# Fitting a nanobody to a patchwork of charges and small side chains

A surface that mixes small hydrophobic side chains with charged groups and exposed backbone poses an awkward chemical problem. A binder has to cover the greasy spots while finding partners for the polar groups it takes away from water. Here that surface belonged to a DUF6916 domain-containing protein from Acidovorax, and the binder was a nanobody. Every structure and binding outcome below was predicted by computer, not measured.

Target sequence: MSTTFEPVSAVVGSRFVAHTQHGPVELVLTEATERERGHLPEQFRTPFSLLFHGPDQPRLSQDTYTLDHSELGRVQWMLVPVMPDTRTPNVARYEALFG

Starting nanobody: QVQLVESGGGLVQAGGSLRLSCAVSGRTSSTAAYGWFRQAPGKEREFVATIFKRADYTLYADSVKGRFTISRDTAKNMVFLQMNSLKIEDTALYYCAVADKPYGYPVTVEDGYAYWGQGTQVTVSS

The predicted pose of the binder on its target:
Amino acid sequence: MSTTFEPVSAVVGSRFVAHTQHGPVELVLTEATERERGHLPEQFRTPFSLLFHGPDQPRLSQDTYTLDHSELGRVQWMLVPVMPDTRTPNVARYEALFG
Amino acid sequence: QVQLVESGGGLVQAGGSLRLSCAVSGRTSSTAAYGWFRQAPGKEREFVATIFKRADYTLYADSVKGRFTISRDTAKNMVFLQMNSLKIEDTALYYCAVADKPYGYPVTVEDGYAYWGQGTQVTVSS
């Protein structure tokens, strides 16, 4: 259990480097959101999600990526492509879900 | 607890340039991003540009990309919007806004921003 919300939420707006089959790809963490626990037993962490922005090319597929960050170090997170924001259609967006 | 004061609006001919300023004061320790929005008469307020505090990552609405530039002067707690190649369609009341951590709304919508200025008018004439 290595990833918790507070350290990641503190770095919203910062750059991550994803290691991909296309080489390194720079991502920016733009959102960190806690979700409702509902009826989760206390031993489970509160669910949260992260949203990343990436370049229009390359577009990353759903996969688990190794990401490097200057403060968080090396992490391995699953990124799921999500629909672009219509206001910024050339910005690729990815979600990571925890819990 | 954060106050925002916009300035630099005015009347400008189409094709011209204008630079908007936003003075930010108060406690900004939780600030994640700064944004510019605009509202034309009879329309909803719409996203223009955002800059994230940590990495100076910038985002632009498609309609202004390439013409407008958002920037910051960290020492003076100022946010700027350089507007070039202005069009009649850019006529609006322009607002500066602050998005706080750990807020989960997108920075491209109003709900992503906790504090707002009163706006500065930009009028583009033919």
């Amino acid at each position: 259990m290595s990833t918790t919300f507070e350290p990641v939420s503190a770095v919203v707006g910062s750059r991550f480097v994803a290691h991909t089959q296309h080489g390194p790809v720079e991502l920016v963490l733009t959102e960190a959101t806690e979700r409702e626990r509902g009826h989760l037993p206390e031993q489970f962490r509160t669910p949260f999600s992260l949203l990343f922005h990436g370049p229009d090319q390359p577009r990353l597929s759903q996969d688990t990526y190794t990401l490097d960050h200057s403060e968080l170090g090396r992490v391995q997170w699953m990124l799921v492509p999500v629909m672009p924001d219509t206001r910024t259609p050339n910005v690729a967006r990815y979600e990571a879900l925890f819990g | 607890q954060v106050q925002l004061v916009e300035s630099g609006g005015g009347l400008v001919q189409a094709g011209g340039s204008l630079r908007l300023s936003c003075a930010v004061s108060g406690r900004t320790s939780s600030t994640a991003a700064y944004g510019w929005f605009r509202q034309a008469p009879g329309k909803e307020r719409e996203f223009v540009a955002t800059i994230f505090k940590r990495a100076d990552y910038t985002l632009y609405a498609d309609s202004v990309k390439g013409r407008f530039t958002i920037s910051r002067d960290t020492a003076k707690n100022m946010v700027f919007l350089q507007m070039n190649s202005l069009k009649i369609e850019d006529t609006a009341l322009y607002y500066c806004a602050v998005a706080d951590k750990p807020y989960g709304y997108p920075v491209t919508v109003e709900d992503g921003y906790a504090y707002w200025g009163q706006g500065t008018q930009v009028t583009v004439s033919s």

Residues are numbered sequentially along each chain, without an antibody numbering scheme. At the start, the nanobody's second binding loop, CDR2, supplied most contacts, with help from CDR3 and the framework. A script made each candidate by swapping nanobody residues in the running best.

## Candidate 1

Together, Arg54Gly, Pro102Ala and Tyr105His were predicted to weaken binding severely. Arg54 had rested against target Val11, Gly13 and Ser14 and formed a salt bridge with Glu71, while the other two residues only grazed the target. No reliable pose emerged. Losing the arginine was a plausible cause, though the swaps were not separated.

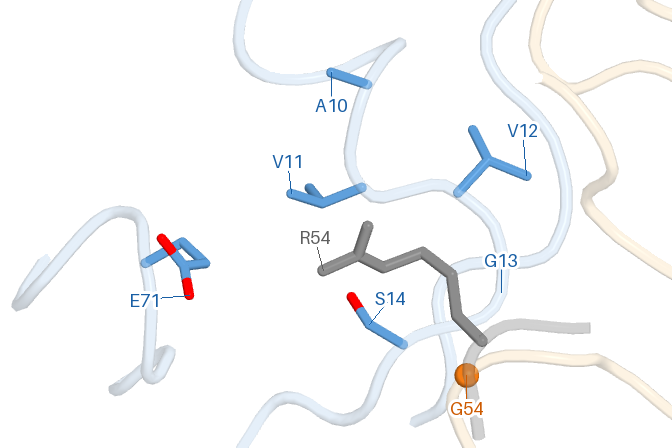
Arg54Gly near target Val11, Gly13, Ser14 and Glu71, with the old side chain gray, the new one orange and target residues blue. Here and below, any dashes link polar atoms that lie close in one sampled model; the text goes by what most predictions agree on, which may be fewer bonds.

## Candidate 2

Val107Ser was predicted to weaken binding greatly. The valine had no lasting target contact, and the serine merely brushed target Glu31, so the contacts did not explain the loss.

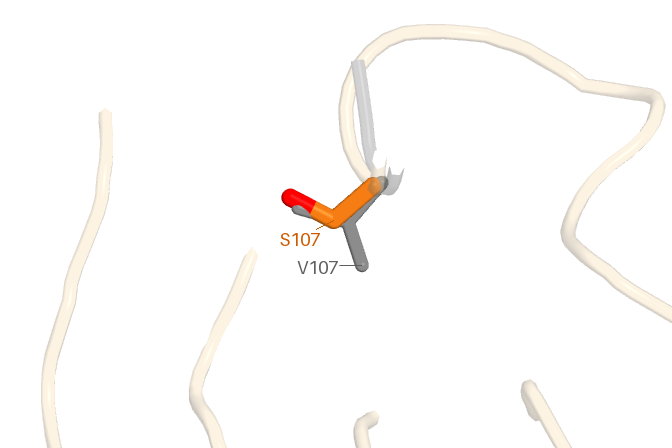
Val107Ser, with no target residue near enough to draw.

## Candidate 3

Predicted binding weakened with Pro102Leu. A faint touch on target Ala32 gave way to faint touches on Val12, Thr30 and Glu31. Elsewhere, nanobody Phe47 and Tyr57 lost their packing against target Arg87 and Thr30 respectively, suggesting that replacing the rigid proline shifted the wider fit.

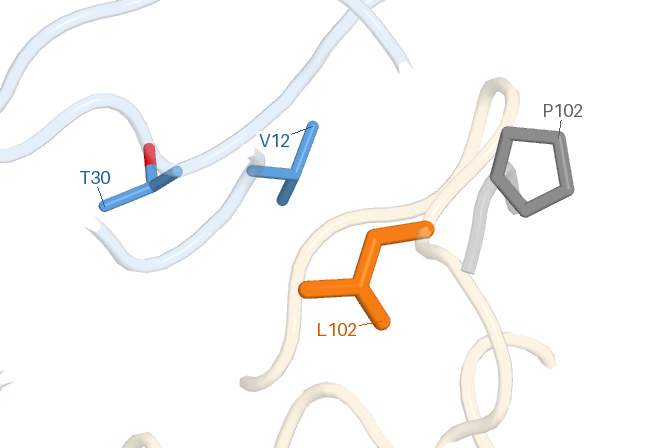
Pro102Leu near target Val12 and Thr30, with the old binder laid onto the new pose.

## Candidate 4

Arg54Lys was predicted to weaken binding. Lysine kept the salt bridge to target Glu71 but no longer lay against Gly13, and new packing elsewhere did not compensate. Arginine's broad, flat tip may therefore have offered something beyond charge.

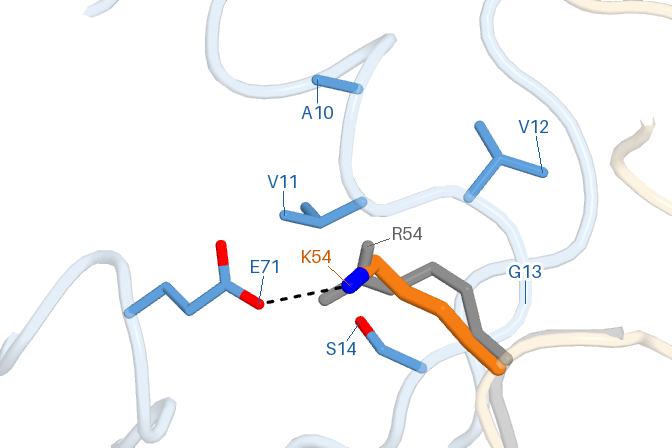
Arg54Lys beside target Val11, Gly13, Ser14 and Glu71.

## Candidate 5

With Leu59Gly, predicted binding became far weaker. The leucine had packed against target His53 and Thr88, and the variant could not be placed with confidence. Glycine probably left a gap where there had been nonpolar bulk.

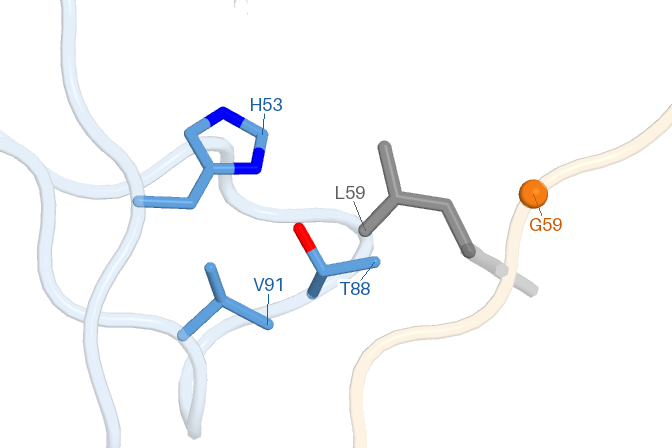
Leu59Gly with target His53, Thr88 and Val91.

## Candidate 6

Thr108Arg was predicted to weaken binding sharply. Threonine had touched and hydrogen-bonded to target Asp85. Although arginine can pair with aspartate, no dependable pose was found, perhaps because it was too long or was repelled by nearby target Arg87.

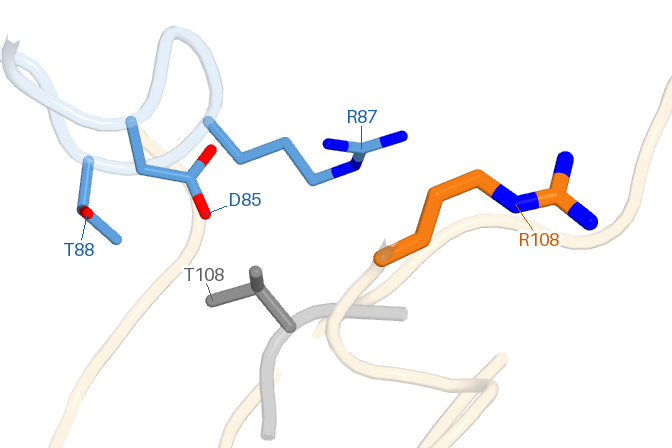
Thr108Arg, laid onto the earlier pose, near target Asp85, Arg87 and Thr88.

## Candidate 7

The combination of Lys101His, Tyr103Leu and Gly104Leu was predicted to weaken binding greatly. His101 gained packing against target Val12, but Leu103 only skimmed the surface. Position 104 lost its backbone hydrogen bond to target Thr33, and nanobody Arg54 lost its packing against target Gly13. No single swap could be blamed.

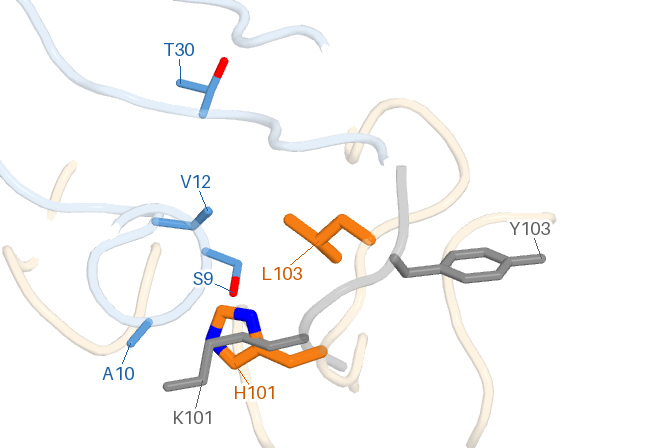
Tyr103Leu and Lys101His near target Ser9, Ala10, Val12 and Thr30.

## Candidate 8

Tyr103Met, Gly104Met and Tyr105Asn were together predicted to strengthen binding, and this candidate replaced the starting design as the running best. Where Tyr103 had hardly reached target Ala32, Met103 formed a backbone-to-backbone hydrogen bond with it and packed against target Val12. Nanobody Pro102 also bonded to that alanine's backbone, and Lys101 settled against target Ala10.

Met104 and Asn105 made only light contact. Position 104's bond to target Thr33 disappeared, as did nanobody Tyr57's packing against target Thr30. Closer backbone pairing probably outweighed those losses, but the credit belonged to the set.

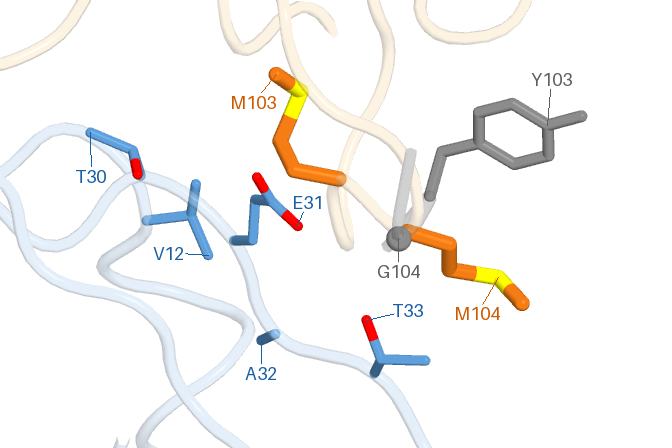
Tyr103Met and Gly104Met alongside target Val12, Glu31, Ala32 and Thr33.

## Candidate 9

Arg54Leu, Tyr57Arg and Pro102Leu left predicted binding much weaker, with no trustworthy pose. The swaps removed the charge facing target Glu71, the aromatic ring against target Val28 and His53, and the proline paired with target Ala32. Any of these could have mattered.

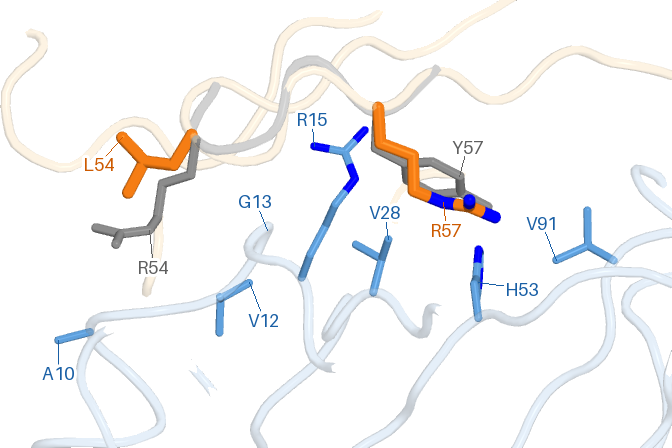
Tyr57Arg and Arg54Leu, laid onto the earlier pose, near target Gly13, Arg15, Val28 and His53.

## Candidate 10

Ala55Gln was predicted to strengthen binding and was carried into the running best. Like alanine, glutamine touched target Ser14 and bonded through its backbone to target Arg15. Its side chain added hydrogen bonds to both the backbone and side chain of that arginine, which probably repaid the loss of a backbone bond to target Gly13. Nanobody Phe52 also gained packing against target Val12, and Tyr57 returned to target Thr30.

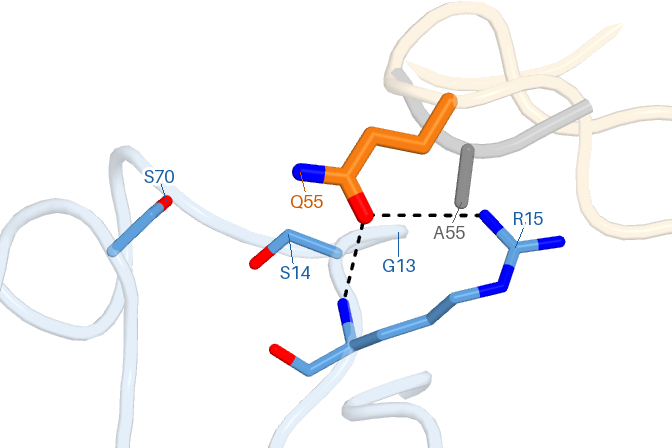
Ala55Gln with target Gly13, Ser14, Arg15 and Ser70.

## Candidate 11

Combining Asp56Glu, Met103Tyr and Thr108Arg was predicted to weaken binding severely, and the pose became uncertain. Asp56 had scarcely met the target, whereas Met103 had engaged target Val12 and Ala32, and Thr108 target Asp85 and Arg87. Thr108Arg had done similar damage alone, so it may have been enough here.

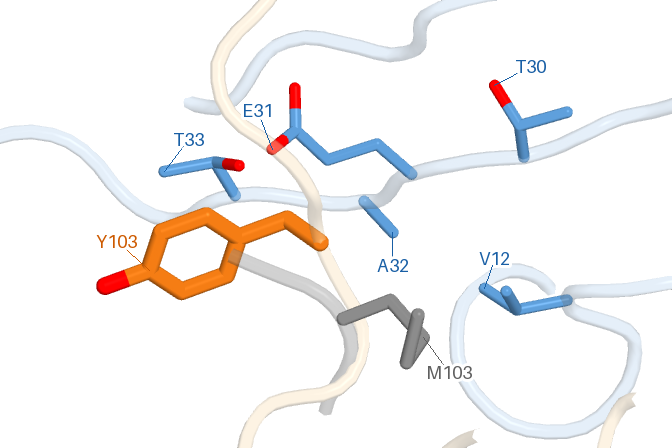
Met103Tyr near target Val12, Thr30, Ala32 and Thr33.

## Candidate 12

Met104Tyr, Asn105Ser and Thr108Glu left predicted binding about the same and were not kept. Tyr104 lay against target Thr33, as methionine by now did, and position 105 still only brushed target Glu31. Glu108 gained hydrogen bonds to target Arg87 and Thr88 but put a negative charge beside target Asp85, possibly an even trade.

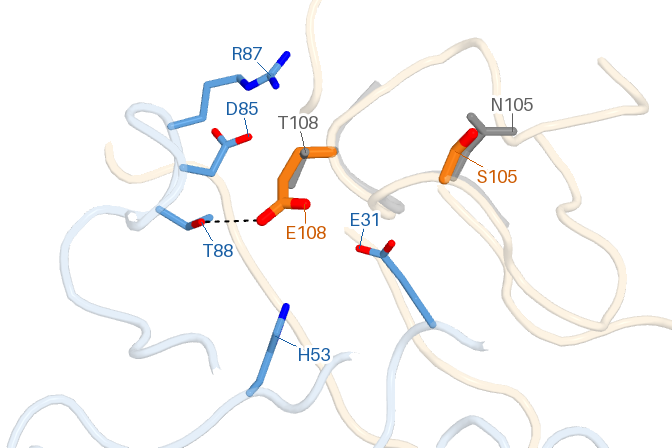
Thr108Glu and Asn105Ser with target Glu31, Asp85, Arg87 and Thr88.

## Candidate 13

Arg54Lys, Tyr57Arg and Asn105His were predicted to weaken binding greatly and gave no reliable pose. Tyr57 had covered target Val28, Thr30 and His53 and hydrogen-bonded to the histidine. Both candidates carrying Tyr57Arg fared badly, but both also replaced nanobody Arg54, so the tyrosine's share remained unclear.

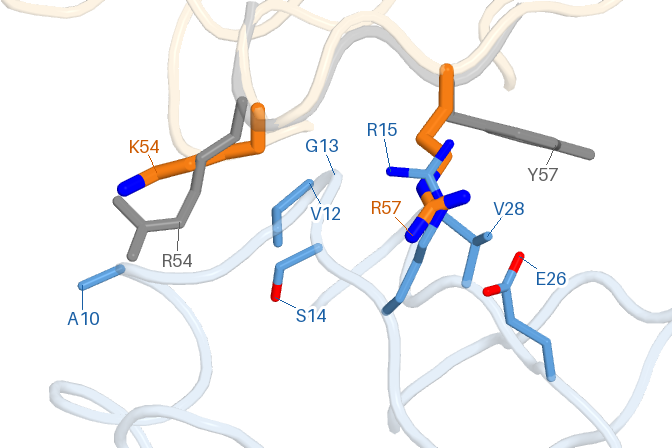
Tyr57Arg and Arg54Lys, laid onto the earlier pose, near target Gly13, Ser14, Arg15 and Val28.

## Candidate 14

Gln55Glu made little difference to predicted binding, so glutamine stayed. A hydrogen bond to target Arg15 became a salt bridge while the other contacts held. The cost of stripping water from a charged group may have offset the added attraction.

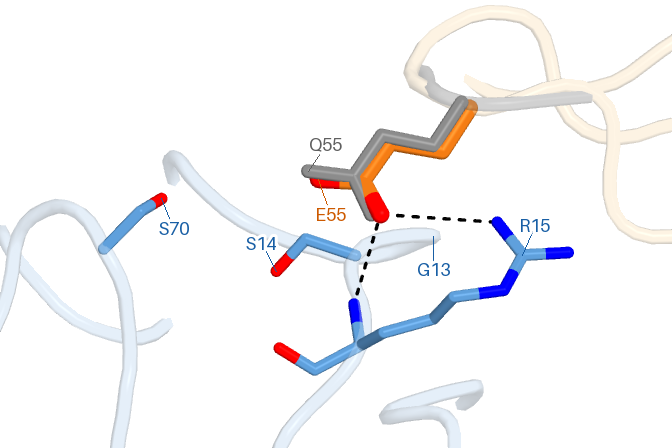
Gln55Glu beside target Gly13, Ser14, Arg15 and Ser70.

## Candidate 15

With Phe52Tyr, Thr108Glu and Val109Ile, predicted binding was essentially unchanged, and the running best stood. Tyr52 preserved the ring's packing and added a hydrogen bond to the backbone of target Thr30. Glu108 formed a salt bridge with target Arg93 but again sat near Asp85, while Ile109, like valine, only grazed target Arg87. The extra polar contacts brought no net gain.

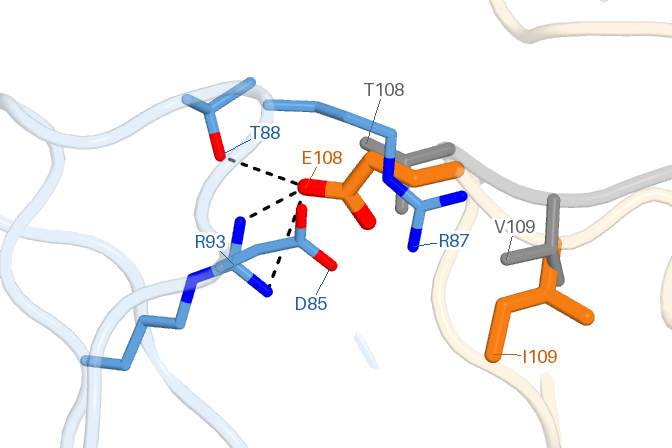
Thr108Glu and Val109Ile near target Asp85, Arg87, Thr88 and Arg93.

## Candidate 16

Thr108Asn was predicted to weaken binding. Asparagine gave up threonine's hold on target Asp85 and Arg87 and found no steady replacement. The loop appeared to shift too: nanobody Met103 moved from target Val12 to Thr33, and nanobody Pro106 lost its packing against target Glu31.

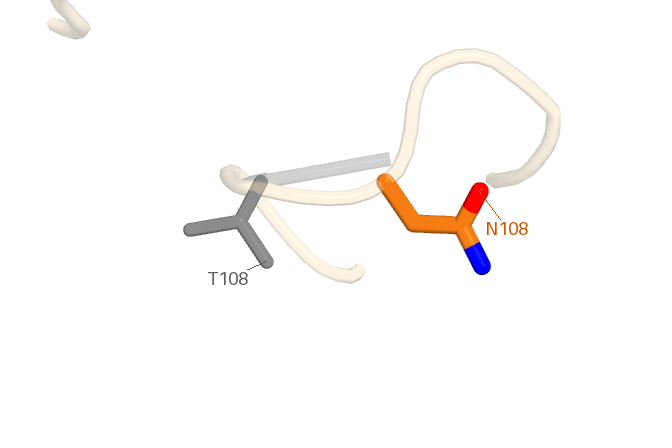
Thr108Asn, with the old binder laid onto the new pose and no target residue near enough to draw.

## Candidate 17

On its own, Thr108Glu left predicted binding roughly level, and threonine was retained. Glutamate lost the hydrogen bond to target Asp85 but still packed there, and it bonded to target Arg87 and Thr88. Those new bonds plausibly balanced the repulsion between the two acids.

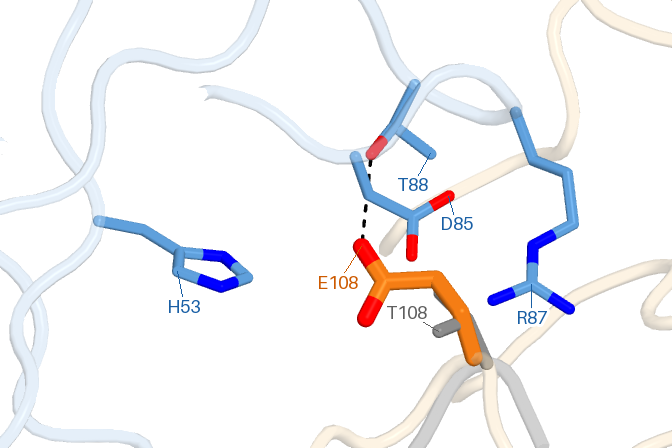
Thr108Glu with target His53, Asp85, Arg87 and Thr88.

## What this target wants

The best design overall was candidate 10, carrying Ala55Gln, Tyr103Met, Gly104Met and Tyr105Asn. It had a confidently modelled interface and was predicted to bind far more strongly than the start.

Final nanobody: QVQLVESGGGLVQAGGSLRLSCAVSGRTSSTAAYGWFRQAPGKEREFVATIFKRQDYTLYADSVKGRFTISRDTAKNMVFLQMNSLKIEDTALYYCAVADKPMMNPVTVEDGYAYWGQGTQVTVSS

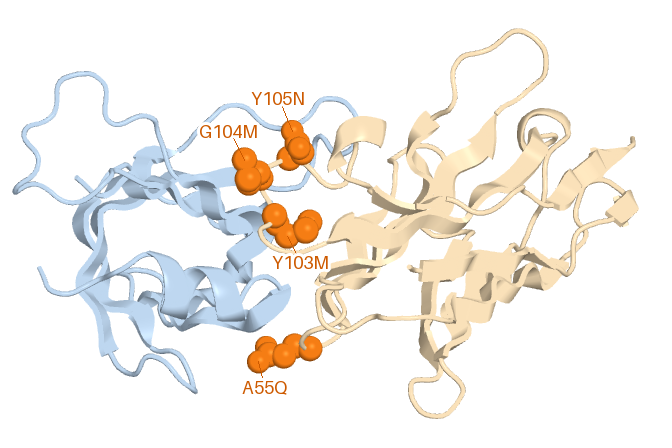
The final complex, with the target pale blue, the binder pale orange and side chains changed from the start as orange spheres.

In CDR2, the predictions favored arginine at 54 facing target Glu71, glutamine or glutamate at 55 engaging target Arg15, and leucine's bulk at 59 against target His53 and Thr88. Aromatic rings at nanobody positions 52 and 57 covered the area around target Thr30, though neither was swapped alone. Framework Asp62, which bonded to the backbone of target Arg87, was never varied.

In CDR3, they favored a loop that paired with the backbone of target Ala32 and covered Val12, achieved here with nanobody Pro102 followed by Met103, Met104 and Asn105. Position 108 suited threonine or glutamate, both of which stayed hydrogen-bonded to the target loop around Asp85.

The predictions argued against lysine at 54, glycine at 59, leucine at 102, serine at 107, and arginine or asparagine at 108. Charge matching alone was a poor guide, and even a residue with no steady target contact could be costly to replace.